The binder covered a mixed surface on a DUF4314 domain-containing protein from Bacillales: one face of a helix near the start of the chain, and neighbouring loops and strands where hydrophobic side chains lay among acidic ones. Every structure and binding outcome here came from a model, and none was measured.

Target sequence: MRVAKRISDEFKRKIEERKETFKSGARIVVVETIDDPTPLPKGLEGTVRFVDDIGSIHPIWDNGSTLAALLEDKIKLI

Starting antibody Fv: VH: EVQLVESGGGLVQPGGSLRLSCAASGFSVRTGFTHWVRQAPGKGLEWVASIRTYFDGISYADSVKGRFTISADTSKNTAYLQMNSLRAEDTAVYYCARPSRGTALGGLDYWGQGTLVTVSS VL: DIQMTQSPSSLSASVGDRVTITCRASQSIGIYLAWYQQKPGKAPKLLIYSATSLQSGVPSRFSGSRSGTDFTLTISSLQPEDFATYYCQQFDSGGSFGLTFGQGTKVEIK

Computed backbone of the complex, before any changes:
């Protein structure tokens, strides 16, 4: 019980860190290909619109895609 | 290409147990949420449980807490719902469902066909 | 806990009618609301995600709107294939990370 509560707080902290890192208008790049039915390849760049309440980045990718990048996906600032 | 297939439904007596499976293909259950949603005959949709394996992201509806356990086996790309202490009101079609990266928190675009659980004497 | 009140419970309409279905949240939920269509014996089908975004492959006669805690699904000109039951659904991003469905609206032929 208590351990699960602490892990949940760590999850919320990671979400807030992502919101602070990936501000609206920031330029980002896919570090490792995102294995999705419509893949987002390594090296694809995009612009952050916002980060949602579970830590997903909602960008406009340079190829026109708007697929979200999940907290588990490897994304970095350019 | 993306597919969710539920299995494990059937007829069970009150107090019994069943384990439902949600086999996924075309994506990994390791990423994002997988949800169980049920629908009693002639009734509306009711959320049951959710899991996000990347984090300790498990949640349950109050109606099933302490009786149901959601889990996932990422090596088999399958989510599970272990249902114990079953009651008549648990009778429903059970769906698994999940969002895509396109809909994210905003909606569940992938659904299985459902599996029927009947709890009756 | 967030409550979703969907109205009406049922309605009768004719082909060509404009249909409006409303969900009201008991507190602010942002845009994390979806609309689904369900036909007998089938899984729900996503129509609208994030309150206003039309899902790929869904006809443009479907639209979603939001005003505060009130969310509306509109079918601008009802077609024969639109007779179904409709559900709203929210995601609890501030609490349990669970889902809540509205009670449903059955749209029947007049």
């Amino acid at each position: 019980m208590r351990v699960a509560k602490r892990i949940s707080d760590e999850f919320k902290r990671k979400i807030e860190e992502r919101k602070e890192t990936f501000k609206s208008g920031a330029r980002i790049v896919v570090v490792e290909t995102i294995d999705d039915p419509t893949p987002l390849p390594k090296g694809l760049e995009g612009t952050v619109r916002f980060v949602d309440d579970i830590g997903s980045i909602h960008p406009i990718w340079d190829n026109g895609s708007t697929l979200a990048a999940l907290l588990e996906d490897k994304i970095k600032l350019i | 290409e993306v597919q969710l297939v539920e299995s494990g439904g059937g007829l069970v007596q009150p107090g019994g147990s069943l384990r439902l499976s949600c086999a996924a293909s075309g994506f990994s259950v390791r990423t994002g949420f997988t949800h169980w949603v049920r629908q009693a005959p002639g009734k509306g949709l009711e959320w049951v449980a959710s899991i996000r394996t990347y984090f300790d992201g498990i949640s349950y509806a109050d109606s099933v807490k302490g009786r149901f356990t959601i889990s996932a086996d990422t090596s088999k790309n399958t989510a599970y719902l272990q249902m114990n202490s079953l009651r008549a009101e648990d009778t429903a079609v059970y769906y698994c469902a999940r969002p895509s990266r396109g809909t994210a928190l905003g909606g569940l675009d992938y659904w299985g066909q459902g599996t029927l659980v009947t709890v009756s004497s | 806990d967030i409550q979703m009140t969907q109205s009406p419970s049922s309605l009768s309409a004719s082909v060509g009618d404009r249909v409006t279905i409303t969900c009201r949240a008991s507190q602010s939920i942002g845009i994390y609301l979806a609309w689904y269509q369900q036909k007998p014996g089938k899984a729900p089908k996503l129509l609208i995600y994030s309150a206003t975004s039309l899902q790929s492959g869904v006809p443009s006669r479907f639209s979603g709107s939001r005003s505060g805690t009130d969310f509306t699904l509109t079918i601008s000109s009802l077609q024969p294939e639109d007779f179904a039951t409709y559900y709203c659904q929210q995601f609890d991003s501030g609490g349990s990370f669970g889902l809540t469905f509205g009670q449903g609206t059955k749209v029947e032929i007049k």

Numbering runs sequentially along each chain. Binder residues are marked heavy or light, and the rest belong to the target.

The first candidate was heavy Arg30Ser + Ala104Val + Leu105Pro. Heavy Arg30 (CDR-H1) grazed Glu72, while in CDR-H3 heavy Ala104 brushed Asp52, His58 and Ala68 and heavy Leu105 lay against Asp52 and Ile54. The set was a predicted gain for binding and became the incumbent. Heavy Val104 reached Leu70, heavy Pro105 kept the leucine's partners, and heavy Ser30 remained peripheral. Added hydrophobic contact and a stiffer loop may both have helped.

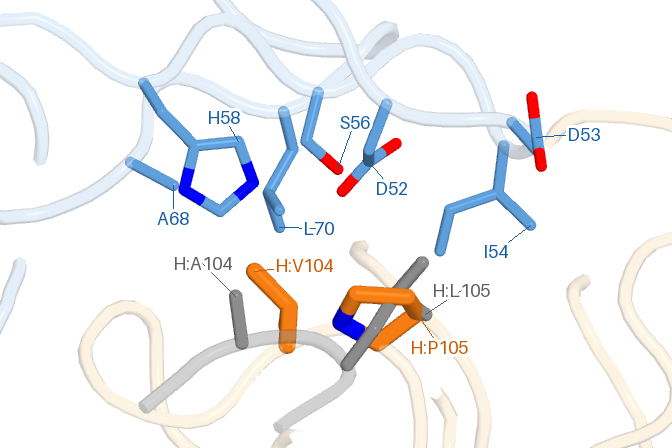
Heavy Ala104Val + Leu105Pro near Asp52, Ile54 and Leu70, with old side chains gray, new ones orange and target residues blue. These views use one predicted model apiece and draw its polar contacts as dashes; a bond that most other predictions lack is treated as absent in the text.

Next came heavy Gly26Pro + Gly32Ile with light Phe91Leu. In CDR-H1, heavy Gly26 skimmed Pro37 and heavy Gly32 hydrogen-bonded through its backbone to Glu72; light Phe91 (CDR-L3) rested on Ile54. With these swaps, the binder was predicted to bind far worse. Heavy Ile32 met Leu70 but lost the hydrogen bond, and the other two new residues made no lasting contact. A side chain at heavy 32 may have kept the backbone from approaching Glu72.

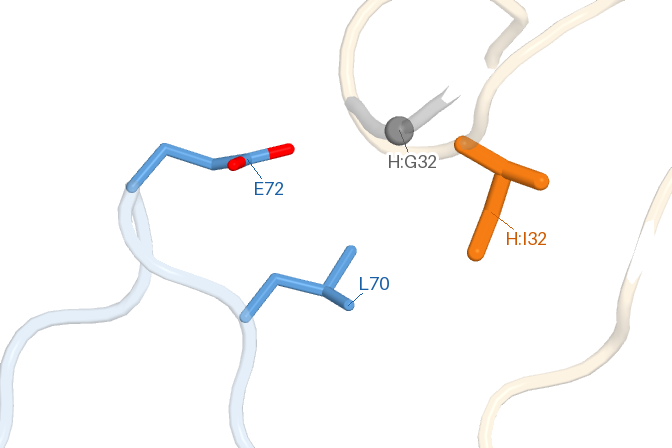
Heavy Gly32Ile beside Leu70 and Glu72.

Heavy Gly32Glu with light Tyr32Ile + Phe97Val changed the same glycine and two aromatics. Light Tyr32 (CDR-L1) had hydrogen-bonded to Asp53, and light Phe97 (CDR-L3) had covered Ile7, Phe11 and Ile54. Introduced into the incumbent, they were a large setback for modelled binding. Heavy Glu32 traded the Glu72 bond for contact with Leu70, and both smaller light residues lost their hold, probably for lack of reach.

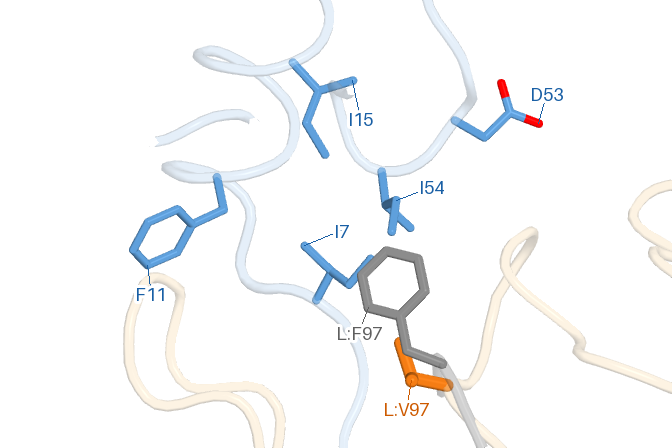
Light Phe97Val with Ile7, Phe11 and Ile54.

Heavy Ile58Asn + Arg101Thr came with light Gly95Lys. Heavy Ile58 and light Gly95 only grazed Lys5 and Ile7, respectively. Heavy Arg101 (CDR-H3) formed salt bridges to Asp36 and Asp73, lay against Ile34, Leu67, Ala68 and Leu70, and shared a backbone hydrogen bond with Ala68. The combination was a large predicted loss, and the model could not place the binder reliably. The arginine was the likeliest cause, since threonine has neither its length nor its charge.

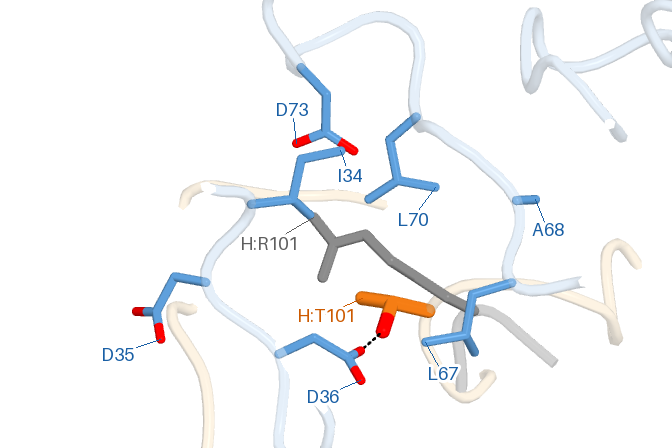
Heavy Arg101Thr among Ile34, Asp36, Leu67, Leu70 and Asp73.

Heavy Tyr54Asn replaced a CDR-H2 ring that leaned on Leu71 and Glu72. With it in place, the binder was expected to bind about the same, and the incumbent stayed. The asparagine hardly reached Glu72, but heavy Phe55 picked up contact there, which may have compensated.

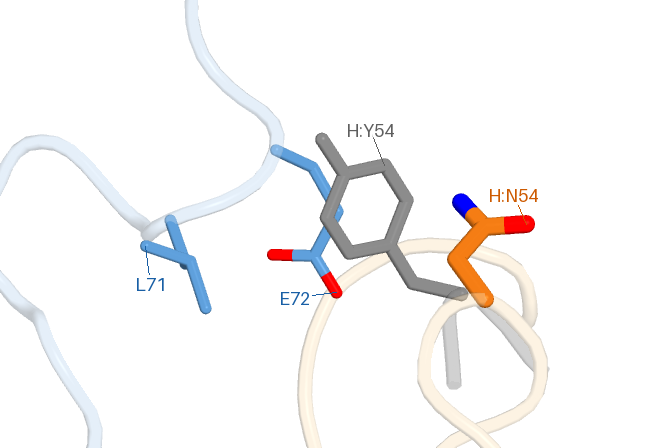
Heavy Tyr54Asn next to Leu71 and Glu72.

Heavy Arg101Tyr with light Ser93Asn + Phe97Gly altered the salt-bridging arginine, a CDR-L3 serine at the edge of Asp53, and the ring over Ile7, Phe11 and Ile54. Together they were a severe setback for predicted binding. No dependable complex emerged, possibly because a charged contact and a hydrophobic one were removed at once.

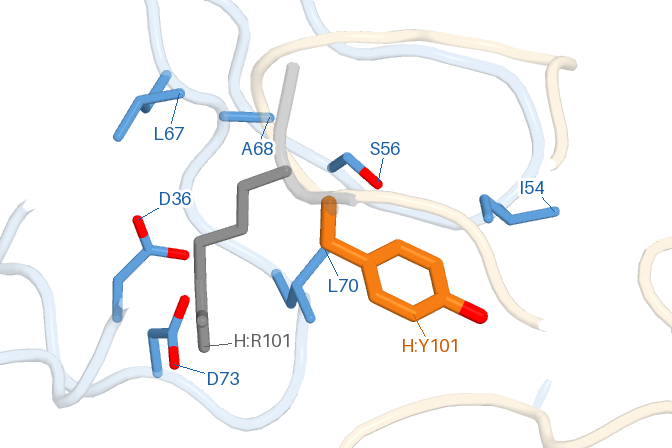
Heavy Arg101Tyr, laid onto the incumbent's pose, near Asp36, Leu67, Leu70 and Asp73.

In heavy Ser30Met + Tyr54Arg with light Ser96Asp, the heavy serine had brushed Glu72, the light serine Ile7, and the tyrosine had lain on Leu71 and Glu72. The candidate was computed to be binding-neutral and was not kept. Both serine replacements stayed marginal. Heavy Arg54 touched Glu72 without a salt bridge, and heavy Phe55 again gained contact there, suggesting that heavy 54 was a tolerant position.

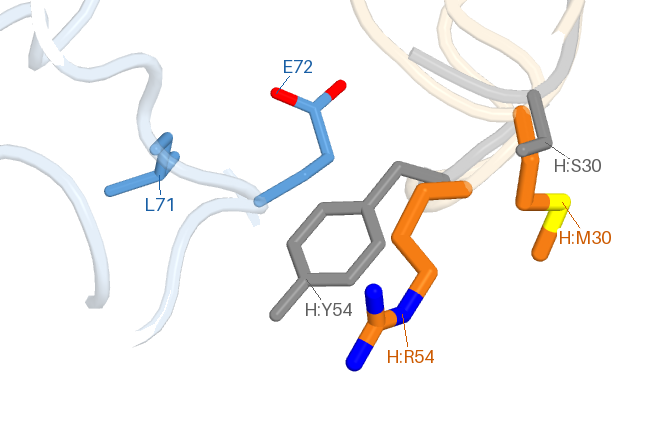
Heavy Tyr54Arg + Ser30Met near Leu71 and Glu72.

Heavy Phe55Tyr + Asp56Ser + Gly57Tyr rewrote a stretch of CDR-H2. The phenylalanine sat against Phe11, Lys14 and Leu71, while the other two skimmed Ile7. So changed, the binder was predicted to bind better, and it became the incumbent. Heavy Tyr55 kept those partners, added Glu72 and hydrogen-bonded to the Leu71 backbone. Heavy Tyr57 covered Ser8 and Phe11 on the helix, and heavy Ser56 stayed marginal. The new hydrogen bond and the extra ring were both plausible contributors.

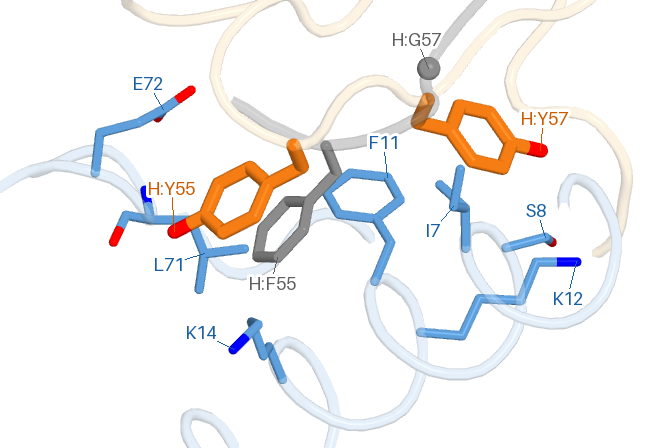
Heavy Phe55Tyr + Gly57Tyr with Ser8, Phe11, Lys14, Leu71 and Glu72.

Heavy Gly32Tyr + Arg52Leu + Tyr54Asn changed three partners of Glu72: the glycine's backbone bond, a salt bridge from the CDR-H2 arginine, which also touched Phe11, and the tyrosine's packing. They were a major setback in the prediction. Heavy Tyr32 bonded to Asp36 and touched Leu70, heavy Leu52 kept only Phe11, and heavy Asn54 bonded to Glu72. That one bond apparently could not replace the two polar links lost.

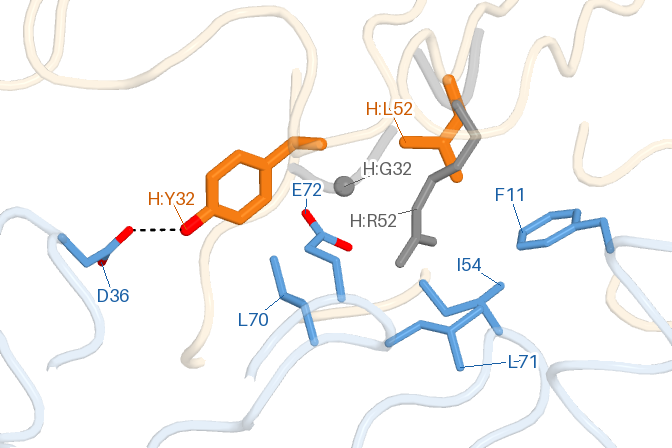
Heavy Arg52Leu + Gly32Tyr with Phe11, Asp36, Leu70 and Glu72.

Heavy Ser30His + Gly32Tyr + Tyr57Leu replaced the serine near Glu72, the glycine bonded to it, and the ring on Ser8 and Phe11. This was a large loss for computed binding. The pose shifted: heavy Tyr32 again bonded to Asp36, heavy His30 made no stable contact, heavy Leu57 held only Phe11, and heavy Phe33 left Phe11 and Ile54. Bulk at heavy 32 may have displaced the loop.

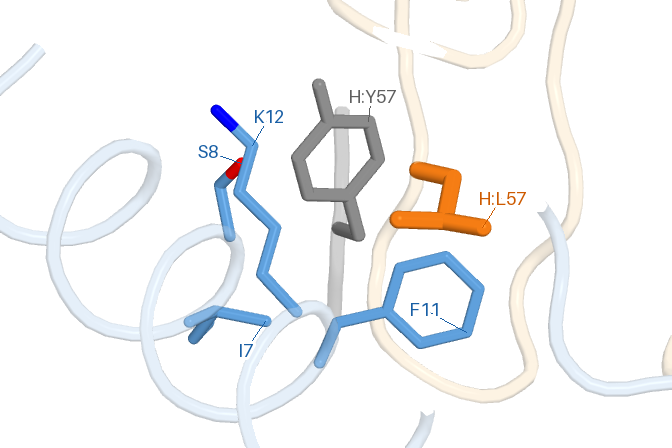
Heavy Tyr57Leu beside Ser8 and Phe11.

Heavy Arg98Tyr + Arg101Tyr + Val104His fell within CDR-H3. Heavy Arg98 had no consistent target contact, heavy Arg101 bridged Asp36 and Asp73, and heavy Val104 touched Leu70. With all three, the binder was expected to bind much worse. Its placement was uncertain, and the missing salt bridges were again a likely factor, since tyrosine offers bulk without positive charge.

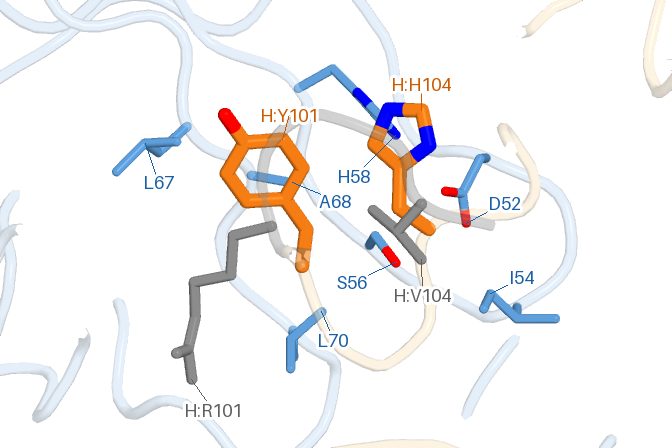
Heavy Arg101Tyr + Val104His, laid onto the incumbent's pose, near Leu67, Ala68 and Leu70.

Heavy Tyr55Pro removed the ring that touched Phe11, Lys14, Leu71 and Glu72 and bonded to the Leu71 backbone. On its own, it was a setback for predicted binding. Proline kept the first three contacts but lost Glu72 and the hydrogen bond, suggesting that the tyrosine's reach and hydroxyl mattered.

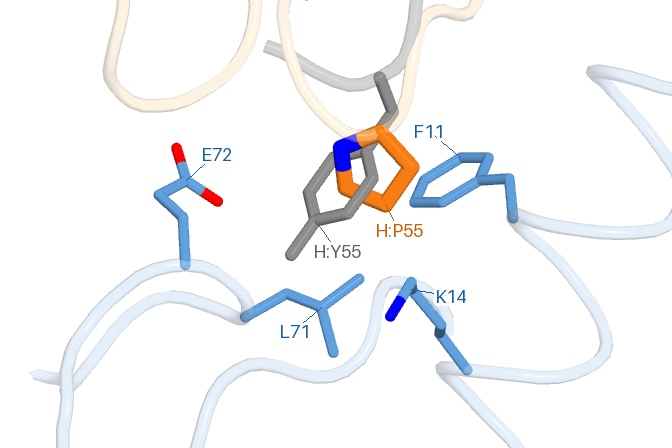
Heavy Tyr55Pro with Phe11, Lys14, Leu71 and Glu72.

Heavy Gly32Tyr + Tyr57Met + Arg101Tyr changed the contacts with Glu72, with Ser8 and Phe11, and with Asp36 and Asp73, respectively. The modelled result was a large loss for binding. No trustworthy pose was found, as with every other candidate lacking heavy Arg101, although that residue was never swapped alone.

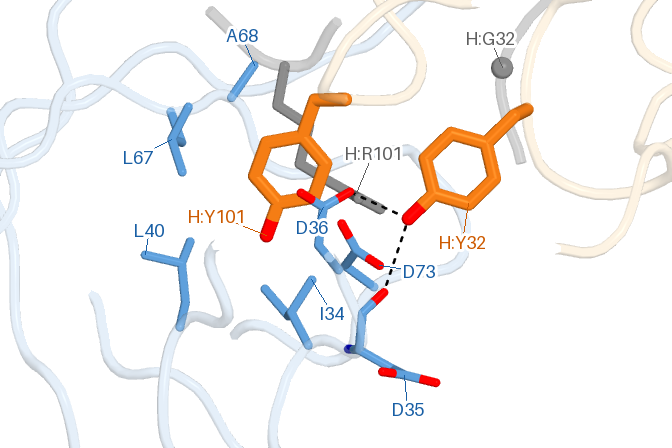
Heavy Arg101Tyr + Gly32Tyr near Ile34, Asp36, Leu67 and Asp73.

Heavy Gly32Leu + Arg52Ile + Gly102Lys replaced two polar partners of Glu72 and a CDR-H3 glycine that brushed Leu67. Carrying these, the binder was predicted to bind worse. Heavy Leu32 touched Leu70, heavy Ile52 retained only Phe11, and heavy Lys102 stayed marginal. Heavy Tyr55 gained a bond to the Glu72 backbone, but the aliphatic replacements had nothing to offer its carboxylate, which probably counted for more.

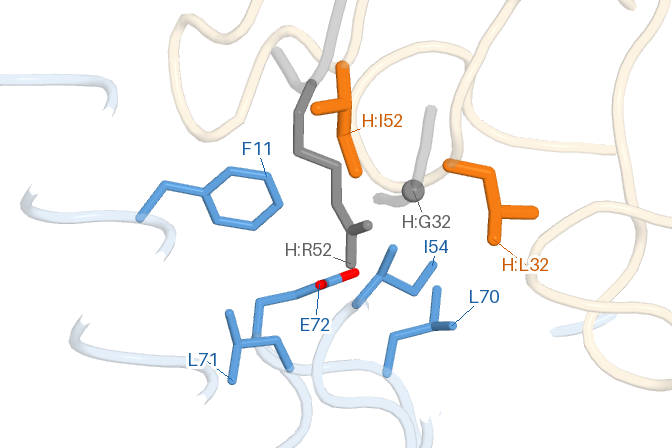
Heavy Arg52Ile + Gly32Leu with Phe11, Leu70 and Glu72.

Heavy Gly26Arg + Ser56Tyr came with light Phe97Glu. The heavy residues grazed Pro37 and Ile7, while light Phe97 now lay across Phe11, Lys12, Ile15 and Ile54. The swaps were a setback for computed binding. Both heavy positions remained peripheral, and light Glu97 only skimmed Phe11 and Ile54. A carboxylate was probably a poor substitute for a ring on this largely hydrophobic patch.

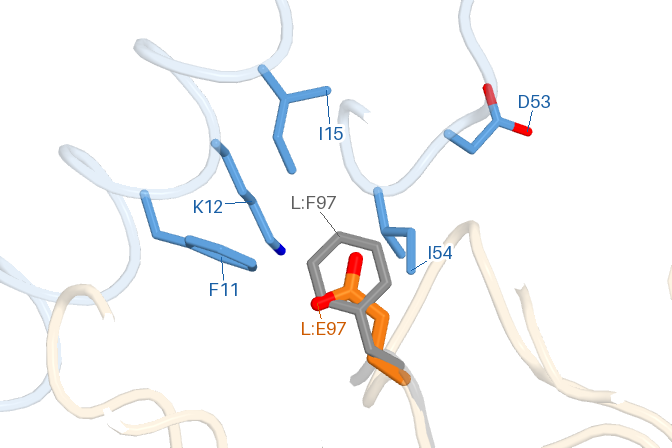
Light Phe97Glu with Phe11, Lys12, Ile15 and Ile54.

Heavy Arg52Tyr replaced the arginine that touched Phe11 and formed a salt bridge with Glu72. It was a predicted gain for binding and became the incumbent. The tyrosine lay against both residues and hydrogen-bonded to Glu72. Unlike leucine or isoleucine, it could serve both the aromatic and the acid, so the position seemed to want a polar link to Glu72 without needing a charge.

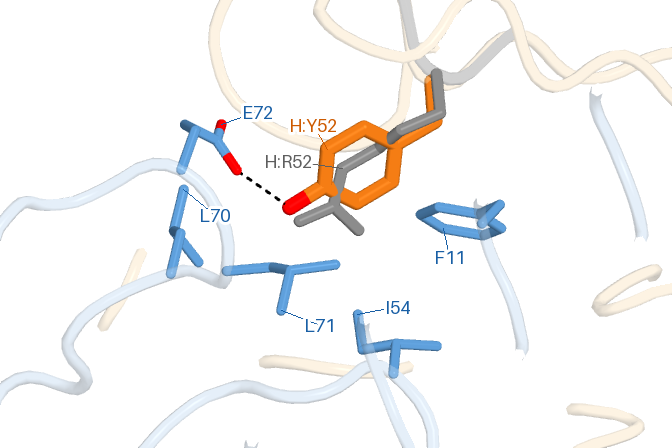
Heavy Arg52Tyr with Phe11 and Glu72.

That candidate was the best overall, predicted to bind far better than the start, with a confidently modelled interface. It carried heavy Arg30Ser + Arg52Tyr + Phe55Tyr + Asp56Ser + Gly57Tyr + Ala104Val + Leu105Pro and an unchanged light chain.

Final Fv: VH: EVQLVESGGGLVQPGGSLRLSCAASGFSVSTGFTHWVRQAPGKGLEWVASIYTYYSYISYADSVKGRFTISADTSKNTAYLQMNSLRAEDTAVYYCARPSRGTVPGGLDYWGQGTLVTVSS VL: DIQMTQSPSSLSASVGDRVTITCRASQSIGIYLAWYQQKPGKAPKLLIYSATSLQSGVPSRFSGSRSGTDFTLTISSLQPEDFATYYCQQFDSGGSFGLTFGQGTKVEIK

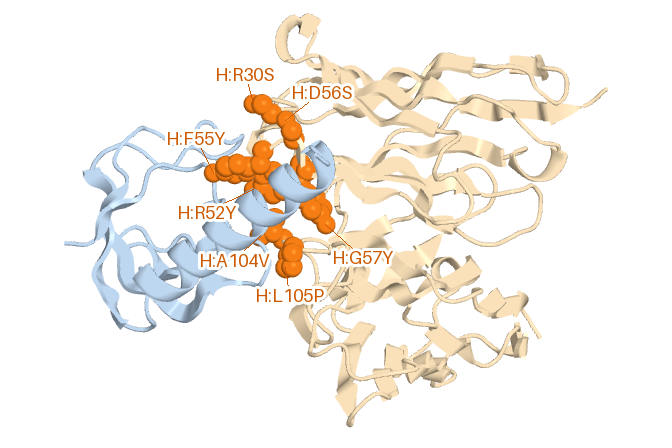
The final complex, with the target pale blue, the binder pale orange and side chains that differ from the start as orange spheres.

The predictions favored arginine at heavy 101, spanning Ile34, Leu67 and Leu70 to pair with Asp36 and Asp73. Around Glu72 they favored glycine at heavy 32 for its backbone bond, and tyrosines at heavy 52 and 55, which combined packing on Phe11 with hydrogen bonds to Glu72 and the Leu71 backbone. The helix and Ile54 suited aromatic cover from heavy Tyr57 and Phe33 and light Phe91 and Phe97, with light Tyr32 beside Asp53. Heavy 30 and 54 tolerated varied side chains. The modelled outcomes argued against any side chain at heavy 32, aliphatic residues at heavy 52, proline at heavy 55, loss of heavy Arg101, and small or acidic residues at light 97, though apart from the proline these were all seen only in combination with other swaps.